The surface covered by the binder was a largely helical stretch, with both greasy and polar side chains, near the start of a PIH1 N-terminal domain-containing protein from Amphimedon queenslandica. The binder was a three-helix miniprotein of 64 residues. All structures and outcomes here came from computational predictions of the interface, with nothing measured.

Target sequence: MASNNDPGILKAAEQIWGMLDAMAAKDPQEYKKFVEKQMEEGKEYLASPVFAFCLKCPKTRHKGKECTLYINVCSWNRVPYPPTDNDPIPVKGGTLRHHLNDKRKRTQNSELLYELAFNPRVTKECSKDLLMFEMLKNLSLDFTEDTLSVHTNREAVTKS

Starting binder, the first running best: MSADDAVRWLRRALASLIRQYSKTNSEDRAREAAREVRALLASLDDEGRAELGRAFFRRLEERS

Folding the sequences together gives this model.
């Protein structure tokens, strides 16, 4: 349950809430239509990334050490779809993290987690087209290697 | 979610709210409401506006 207890935000919003309450009281059906429209539009802009697939990258070298890298590829409306077939596919990278349950493996076989995001149409096309999936896989690996300064063993990469 | 997207959606949603408000109120009242909403947004910094957008979305979600 998300808390909205910031006193400054609540005070600033009081007038807006009053307008909403007045609309709800005067015309409940019109209020429901308003809410549904705004939420539908907001979900397209405010939605969290949605998991699409994971690339398990064993034998990845990072800072001179071997690790297993997991790349969670997600869909996210905030990442644009390429304007034409000839344009680069837009991608947004997250932050590299150690896997939460991997403290005992901190020395030689640490497990790292990285997240990427693409437009939902891109990930949907990959689910239906093996050539597109292979292209997106290679793009994900190229971007990750460049961004994190890692070297993956591409022959060992699997889709999990 | 970026602060820019929350603010953009919020501005569109509030414009729609004022439009609905003007259907049942005088033109003078609707104009005053629009000025007050604009002044409210101006009184916040970018992070405050983003938090207001997220709060507005949650309020709609809870009452829908």
């Amino acid at each position: 349950m998300a808390s909205n207890n910031d006193p400054g935000i609540l005070k600033a919003a009081e007038q807006i809430w009053g307008m909403l309450d007045a609309m709800a009281a005067k015309d409940p059906q019109e209020y429901k239509k308003f809410v549904e429209k705004q939420m539908e539009e907001g979900k397209e802009y405010l939605a969290s990334p949605v998991f699409a697939f994971c690339l398990k990258c064993p034998k990845t070298r990072h800072k001179g050490k071997e690790c297993t890298l997991y790349i969670n590829v997600c869909s996210w409306n905030r990442v644009p779809y390429p304007p034409t077939d000839n344009d680069p596919i837009p991608v947004k990278g997250g932050t590299l993290r150690h896997h939460l349950n991997d403290k005992r493996k901190r020395t030689q076989n640490s497990e790292l987690l990285y997240e990427l995001a693409f437009n939902p149409r891109v990930t949907k096309e990959c689910s239906k087209d093996l050539l597109m999936f292979e292209m997106l896989k290679n793009l994900s690996l190229d971007f990750t290697e460049d961004t994190l300064s890692v070297h993956t063993n591409r022959e060992a990469v699997t889709k999990s | 979610m970026s602060a820019d997207d929350a603010v953009r959606w919020l501005r569109r949603a509030l414009a729609s709210l004022i439009r609905q408000y003007s259907k049942t109120n005088s033109e003078d009242r609707a104009r005053e409401a629009a000025r007050e909403v604009r002044a409210l947004l101006a009184s916040l910094d970018d992070e405050g506006r983003a938090e207001l957008g997220r709060a507005f979305f949650r309020r709609l979600e809870e009452r829908s």

The first variant made the swap Ala55→Pro in the binder's third helix, where alanine only grazed the target's Trp17. The swap was expected to weaken binding greatly and was dropped. No reliable bound structure emerged. Proline lacks the backbone NH that a helix needs for hydrogen bonding, so it probably distorted a helix carrying much of the interface.

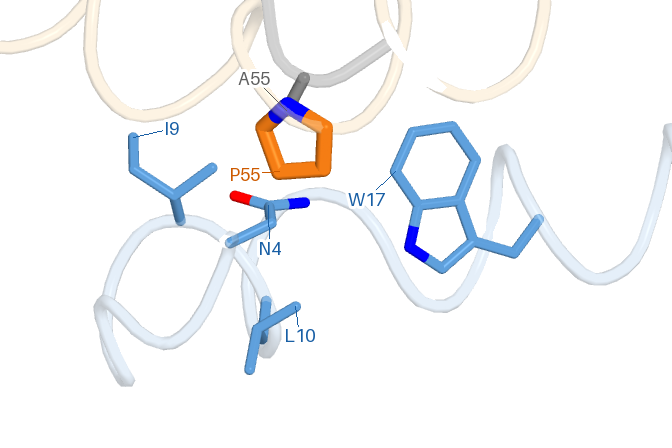
Ala55→Pro laid onto the earlier design's pose near target Ile9 and Trp17, with the old side chain gray, the new one orange and target residues blue. Throughout, dashed lines are the polar contacts of just the one model drawn; the text counts only contacts that most of the models share.

Leu17→Glu changed a residue in the binder's first helix that rested against target Met19, Leu20 and Phe34. This variant was predicted to show far weaker binding than the running best. Its placement on the target was uncertain. A carboxylate pays heavily to leave water, and these greasy neighbors presumably offered nothing in return.

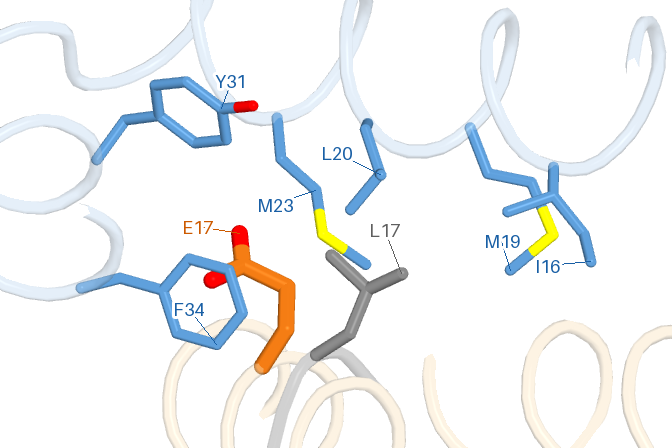
Leu17→Glu with target Met19, Leu20 and Phe34.

Glu36→Leu and Leu60→Ala came together. In the binder's second helix, Glu36 had hydrogen-bonded to target Gln15, while Leu60, in the third, had nestled among target Leu20, Val35 and Met39. The binder bearing both was predicted to engage the target much less tightly than the running best, and the model could not place it reliably. A lost hydrogen bond and lost nonpolar bulk were both plausible causes, which this pair alone could not separate.

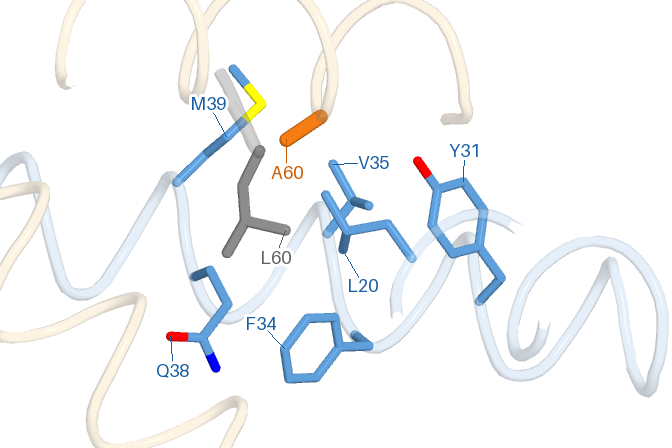
Leu60→Ala from the paired variant, with target Leu20, Val35 and Met39.

Leu60→Ala was then made alone, shortening that same contact with target Leu20, Val35 and Met39. It was expected to weaken binding sharply, again with no dependable structure. Alanine's methyl group likely left a hollow where leucine had fitted. This swap was enough to account for the preceding loss, so the effect of Glu36→Leu stayed unknown.

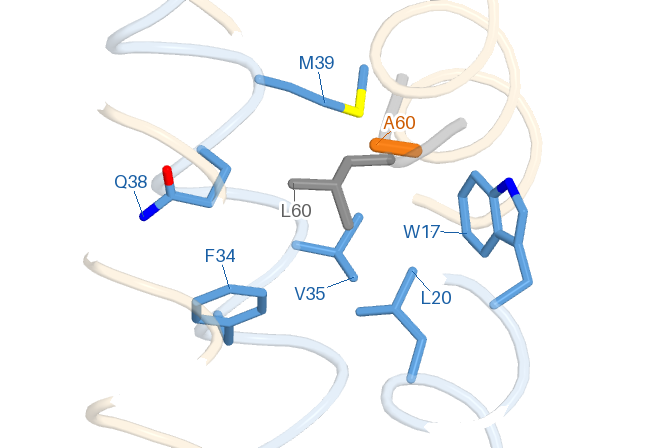
Leu60→Ala alone, with target Leu20, Phe34, Val35 and Met39.

Leu52→His and Glu61→Leu altered the binder's third helix, where Leu52 had touched target Ala13 and Glu61 had lain against target Met39. The variant was predicted to show much weaker binding than the running best, and its position was unresolved. A polar ring may have suited the small nonpolar patch at Ala13 poorly, though either swap could have been responsible.

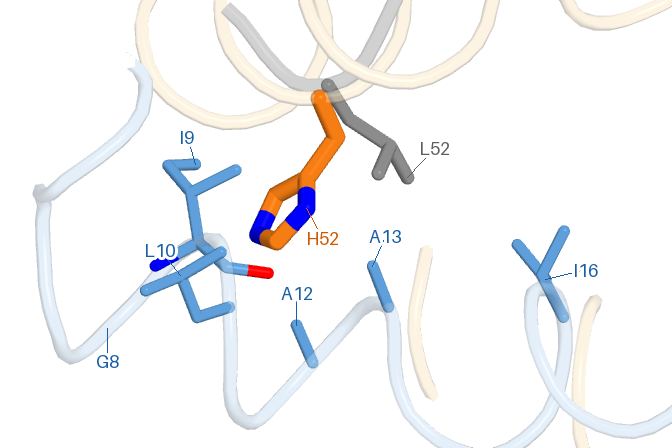
Leu52→His laid onto the earlier design's pose, near target Ile9, Ala12 and Ala13.

Met1→Phe was paired with Glu61→Ile. The binder's terminal methionine had touched target Leu46, and its Glu61 had met target Met39. In the prediction, the binder bearing these swaps engaged the target less tightly than the running best. Without a trustworthy structure the cause stayed open, but adding greasy side chains beside greasy target residues had not been enough.

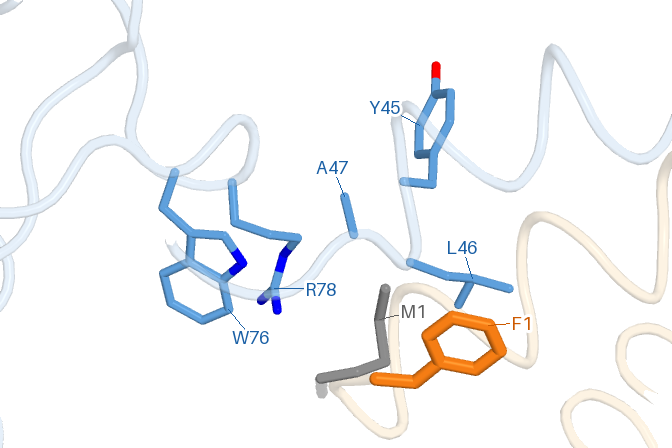
Met1→Phe laid onto the earlier design's pose, near target Tyr45, Leu46 and Arg78.

Arg8→Met and Ala55→Tyr changed two marginal binder contacts, with target Tyr45 and Trp17 respectively. Together they were expected to weaken binding, and no convincing complex was obtained. Tyrosine may have been too bulky for alanine's place, although the loss of arginine could also have mattered.

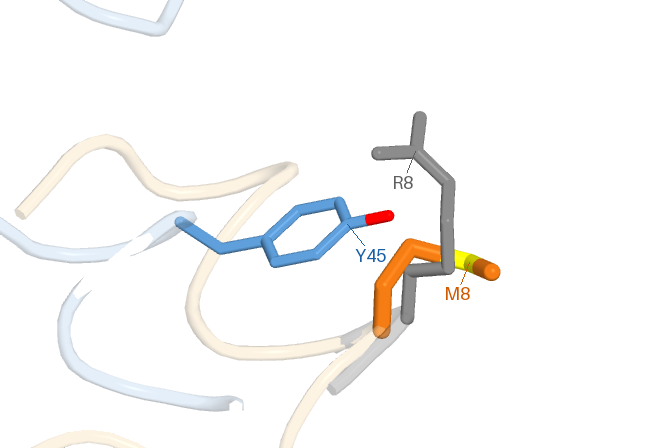
Arg8→Met laid onto the earlier design's pose, beside target Tyr45.

Phe56→Ile replaced a ring on the binder's third helix that lay across target Ile16, Trp17 and Leu20. The variant was predicted to show weaker binding than the running best, with an uncertain placement. Isoleucine is also hydrophobic, but it is shorter and lacks a flat face, so it probably could not cover the same patch.

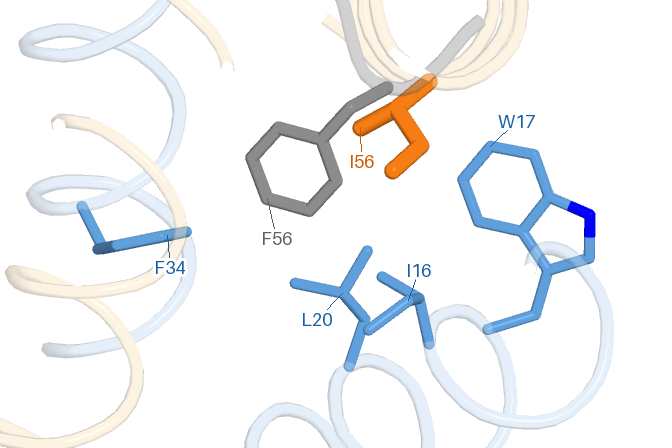
Phe56→Ile with target Ile16, Trp17 and Leu20.

Met1→Ile changed the binder's terminal contact with target Leu46. The binder bearing it was modelled to engage the target about as tightly as the running best, and the swap was not kept. Isoleucine still touched Leu46, suggesting that this end of the chain had no special need for methionine.

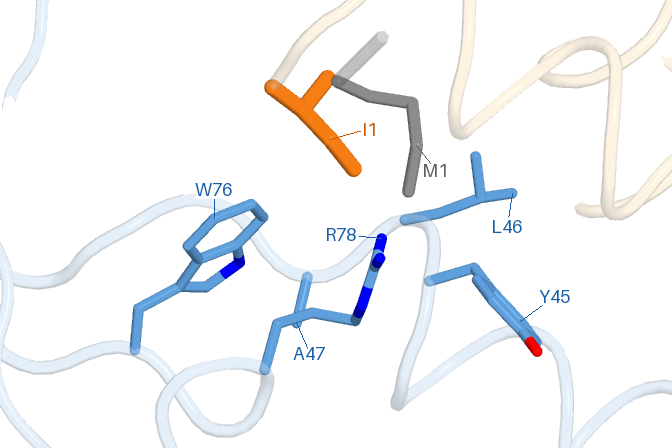
Met1→Ile with target Tyr45, Leu46 and Arg78.

Ala55→Phe put a ring where the binder's alanine had just brushed target Trp17. The swap was expected to weaken binding and gave no reliable complex. A nearby tryptophan can look like an invitation to stack, but this result and the earlier tyrosine variant were consistent with little room for a ring.

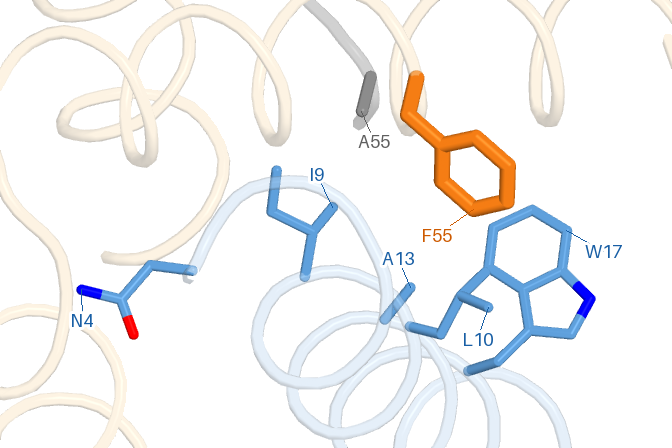
Ala55→Phe with target Ile9, Ala13 and Trp17.

Leu17→Ile reshaped the binder side chain that sat against target Met19, Leu20 and Phe34. This variant was predicted to show weaker binding than the running best, and its bound position was doubtful. Isoleucine matches leucine in size but branches nearer the backbone. Taken with the larger loss for glutamate, this suggested that the site needed both nonpolar character and leucine's shape.

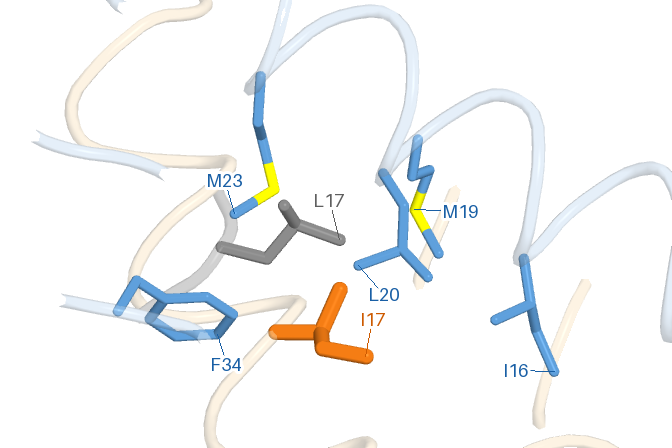
Leu17→Ile with target Met19, Leu20 and Phe34.

Leu44→Tyr, in a binder loop, accompanied Ala55→Glu. The old residues had only skimmed target Ala12 and Trp17, respectively. The binder bearing the pair was predicted to engage the target less tightly than the running best. No firm structure was available to assign blame, though crowding was possible, since both side chains had grown.

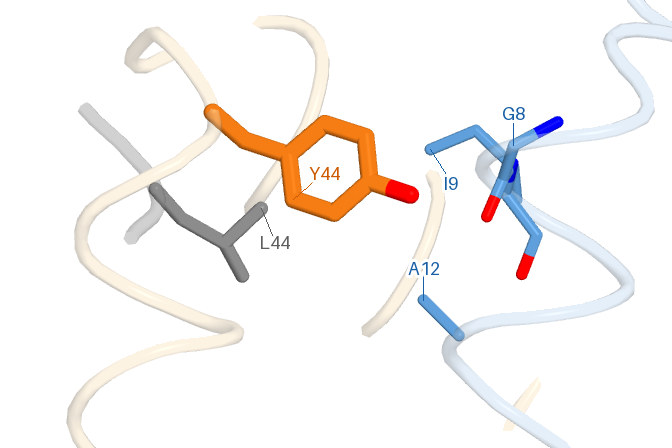
Leu44→Tyr with target Gly8, Ile9 and Ala12.

Leu14→Tyr and Leu52→Met replaced binder leucines that had contacted target Ile16 and Ala13, respectively. The pair was expected to weaken binding, and the model again settled on no clear arrangement. Tyrosine's bulk or methionine's flexibility might have disturbed the fit, but neither was tested alone.

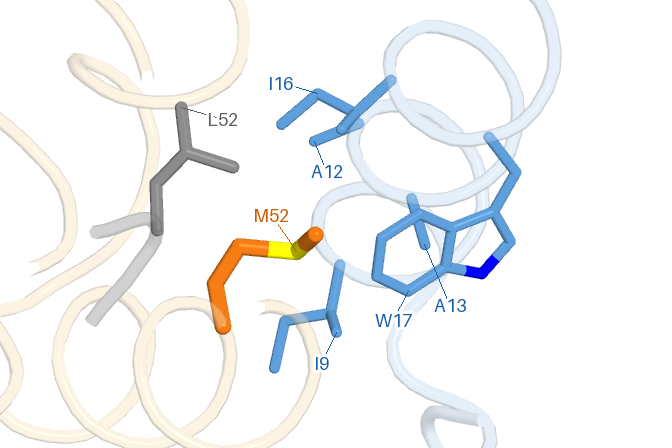
Leu52→Met with target Ala12, Ala13 and Ile16.

Arg58→Thr changed a residue in the binder's third helix that had no consistent contact with the target. The variant was predicted to show binding on par with the running best and was not adopted. Threonine hydrogen-bonded to target Arg78, and binder Ala55 settled against target Trp17. Meanwhile, binder Met1 left target Leu46, and binder Asp5 lost its salt bridge to Arg78. The gains and losses apparently cancelled.

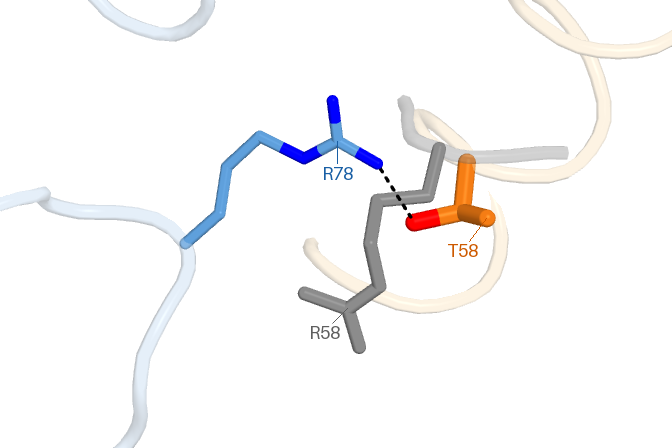
Arg58→Thr near target Arg78, with the old binder laid onto the new pose.

Asp5→Met and Arg63→Asp were made at opposite ends of the binder. Asp5, in the first helix, had formed the salt bridge with target Arg78, while Arg63, in the third, had hovered at the edge of target Asp21 and Tyr31. The binder bearing both was predicted to engage the target far more tightly than the running best, and it took over that role.

Asp63 now lay against Tyr31 and hydrogen-bonded to it, whereas Met5 only grazed target Tyr45. Elsewhere, binder Trp9 gained contact with Tyr45, and binder Arg59 with target Leu20. A short carboxylate is a good partner for a tyrosine hydroxyl, and giving up the salt bridge may have let the first helix settle differently. Neither swap was tested alone, so the credit belonged to the pair.

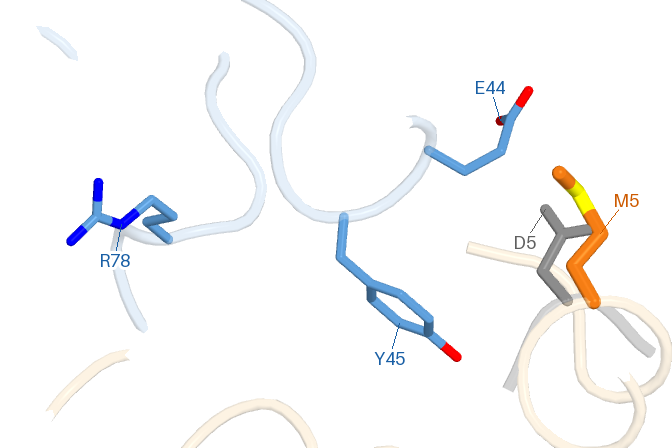
Asp5→Met with target Glu44, Tyr45 and Arg78.

On this new background, Phe57→Asp replaced a ring in the binder's third helix that leaned on target Met39 and Leu46. The swap was expected to weaken binding severely and was discarded. No credible complex remained, probably because a small charged group could neither fill the ring's space nor stay hydrated between those nonpolar side chains.

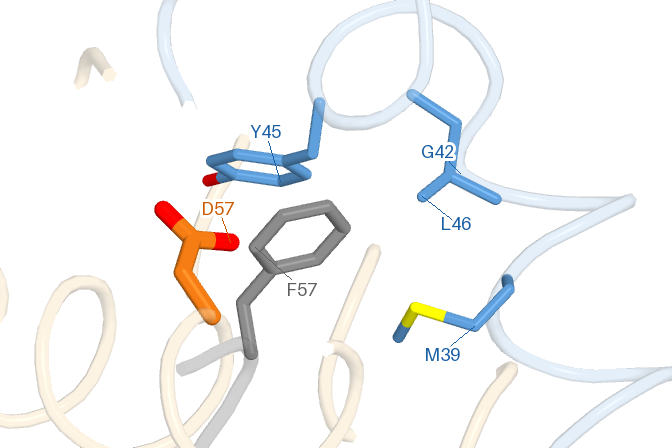
Phe57→Asp laid onto the earlier design's pose, near target Met39, Gly42 and Leu46.

Met1→Gln changed the binder's first residue, which by now had no lasting contact with the target. The variant was predicted to show stronger binding than the running best and was carried forward. Glutamine made no steady contact either, but binder Trp9 reached target Glu41, and binder Arg12 lay along target Tyr45 and hydrogen-bonded to it. A polar residue may suit an exposed terminus, though the contacts did not explain how the swap caused these shifts.

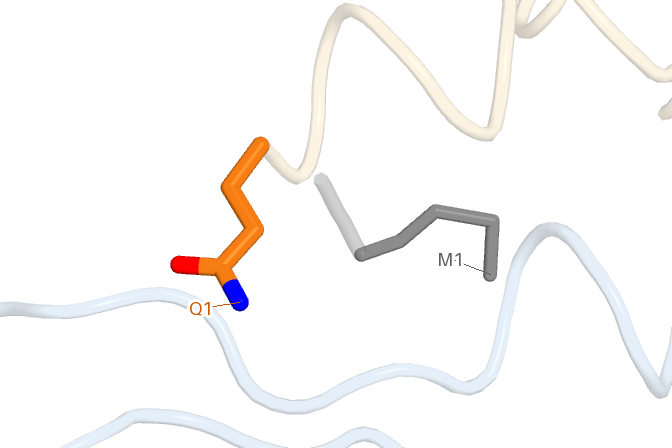
Met1→Gln with the old binder laid onto the new pose and no target residue close enough to be drawn.

Ala33→Glu lengthened a side chain in the binder's second helix that touched target Met19. The binder bearing it was predicted to engage the target more tightly than the running best, and the swap was kept. Glutamate retained the Met19 contact and reached target Gln15, forming a hydrogen bond. Its methylene groups could lie against methionine while its charged tip met an amide, which likely suited this border between greasy and polar surface. Binder Tyr21 and Asn25 also gained contacts with target Met23 and Lys26, respectively. These gains apparently outweighed the loss of binder Trp9's contact with target Glu41 and binder Ser16's hydrogen bond to target Gln38.

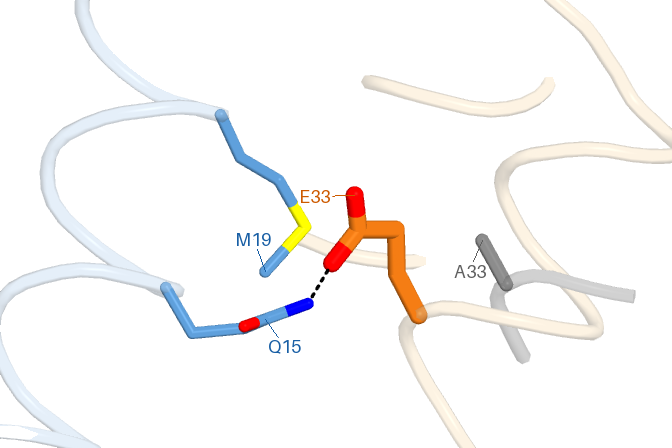
Ala33→Glu with target Gln15 and Met19.

That variant was the best overall, carrying Met1→Gln, Asp5→Met, Ala33→Glu and Arg63→Asp. Its interface was modelled with confidence, and its predicted binding was far stronger than that of the starting design.

Final binder: QSADMAVRWLRRALASLIRQYSKTNSEDRAREEAREVRALLASLDDEGRAELGRAFFRRLEEDS

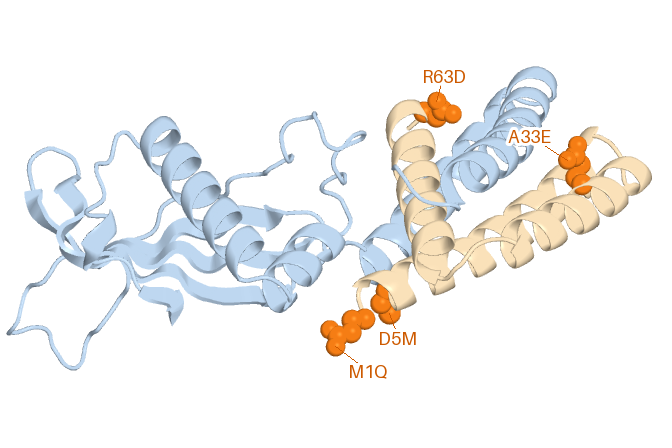
The whole final complex, with the target pale blue, the binder pale orange and the side chains that differ from the start as orange spheres.

The predictions favored a closely fitted nonpolar center. That meant leucine at binder position 17 against target Met19, Leu20 and Phe34, and leucine at 60 against target Leu20, Val35 and Met39. It also meant phenylalanine at 56 over target Ile16, Trp17 and Leu20, and at 57 beside target Met39 and Leu46. Binder Leu14 and Leu52 adjoined this center, but were changed only in paired swaps, so their individual importance was less certain.

Around the rim, the predictions favored polar side chains that reached a partner, most clearly binder Glu33, which joined Glu36 at target Gln15. Binder Asp63 at target Tyr31 was favored together with Met5, and glutamine was preferred at the free terminus. Binder Trp9 and Arg12 held the area around target Gln38 and Tyr45 in the model, though neither was varied, while the salt bridge to target Arg78 appeared dispensable. The changes to avoid, by these predictions, were adding charge to the nonpolar center, shrinking or rebranching its side chains, and replacing binder Ala55 with proline or a bulky ring.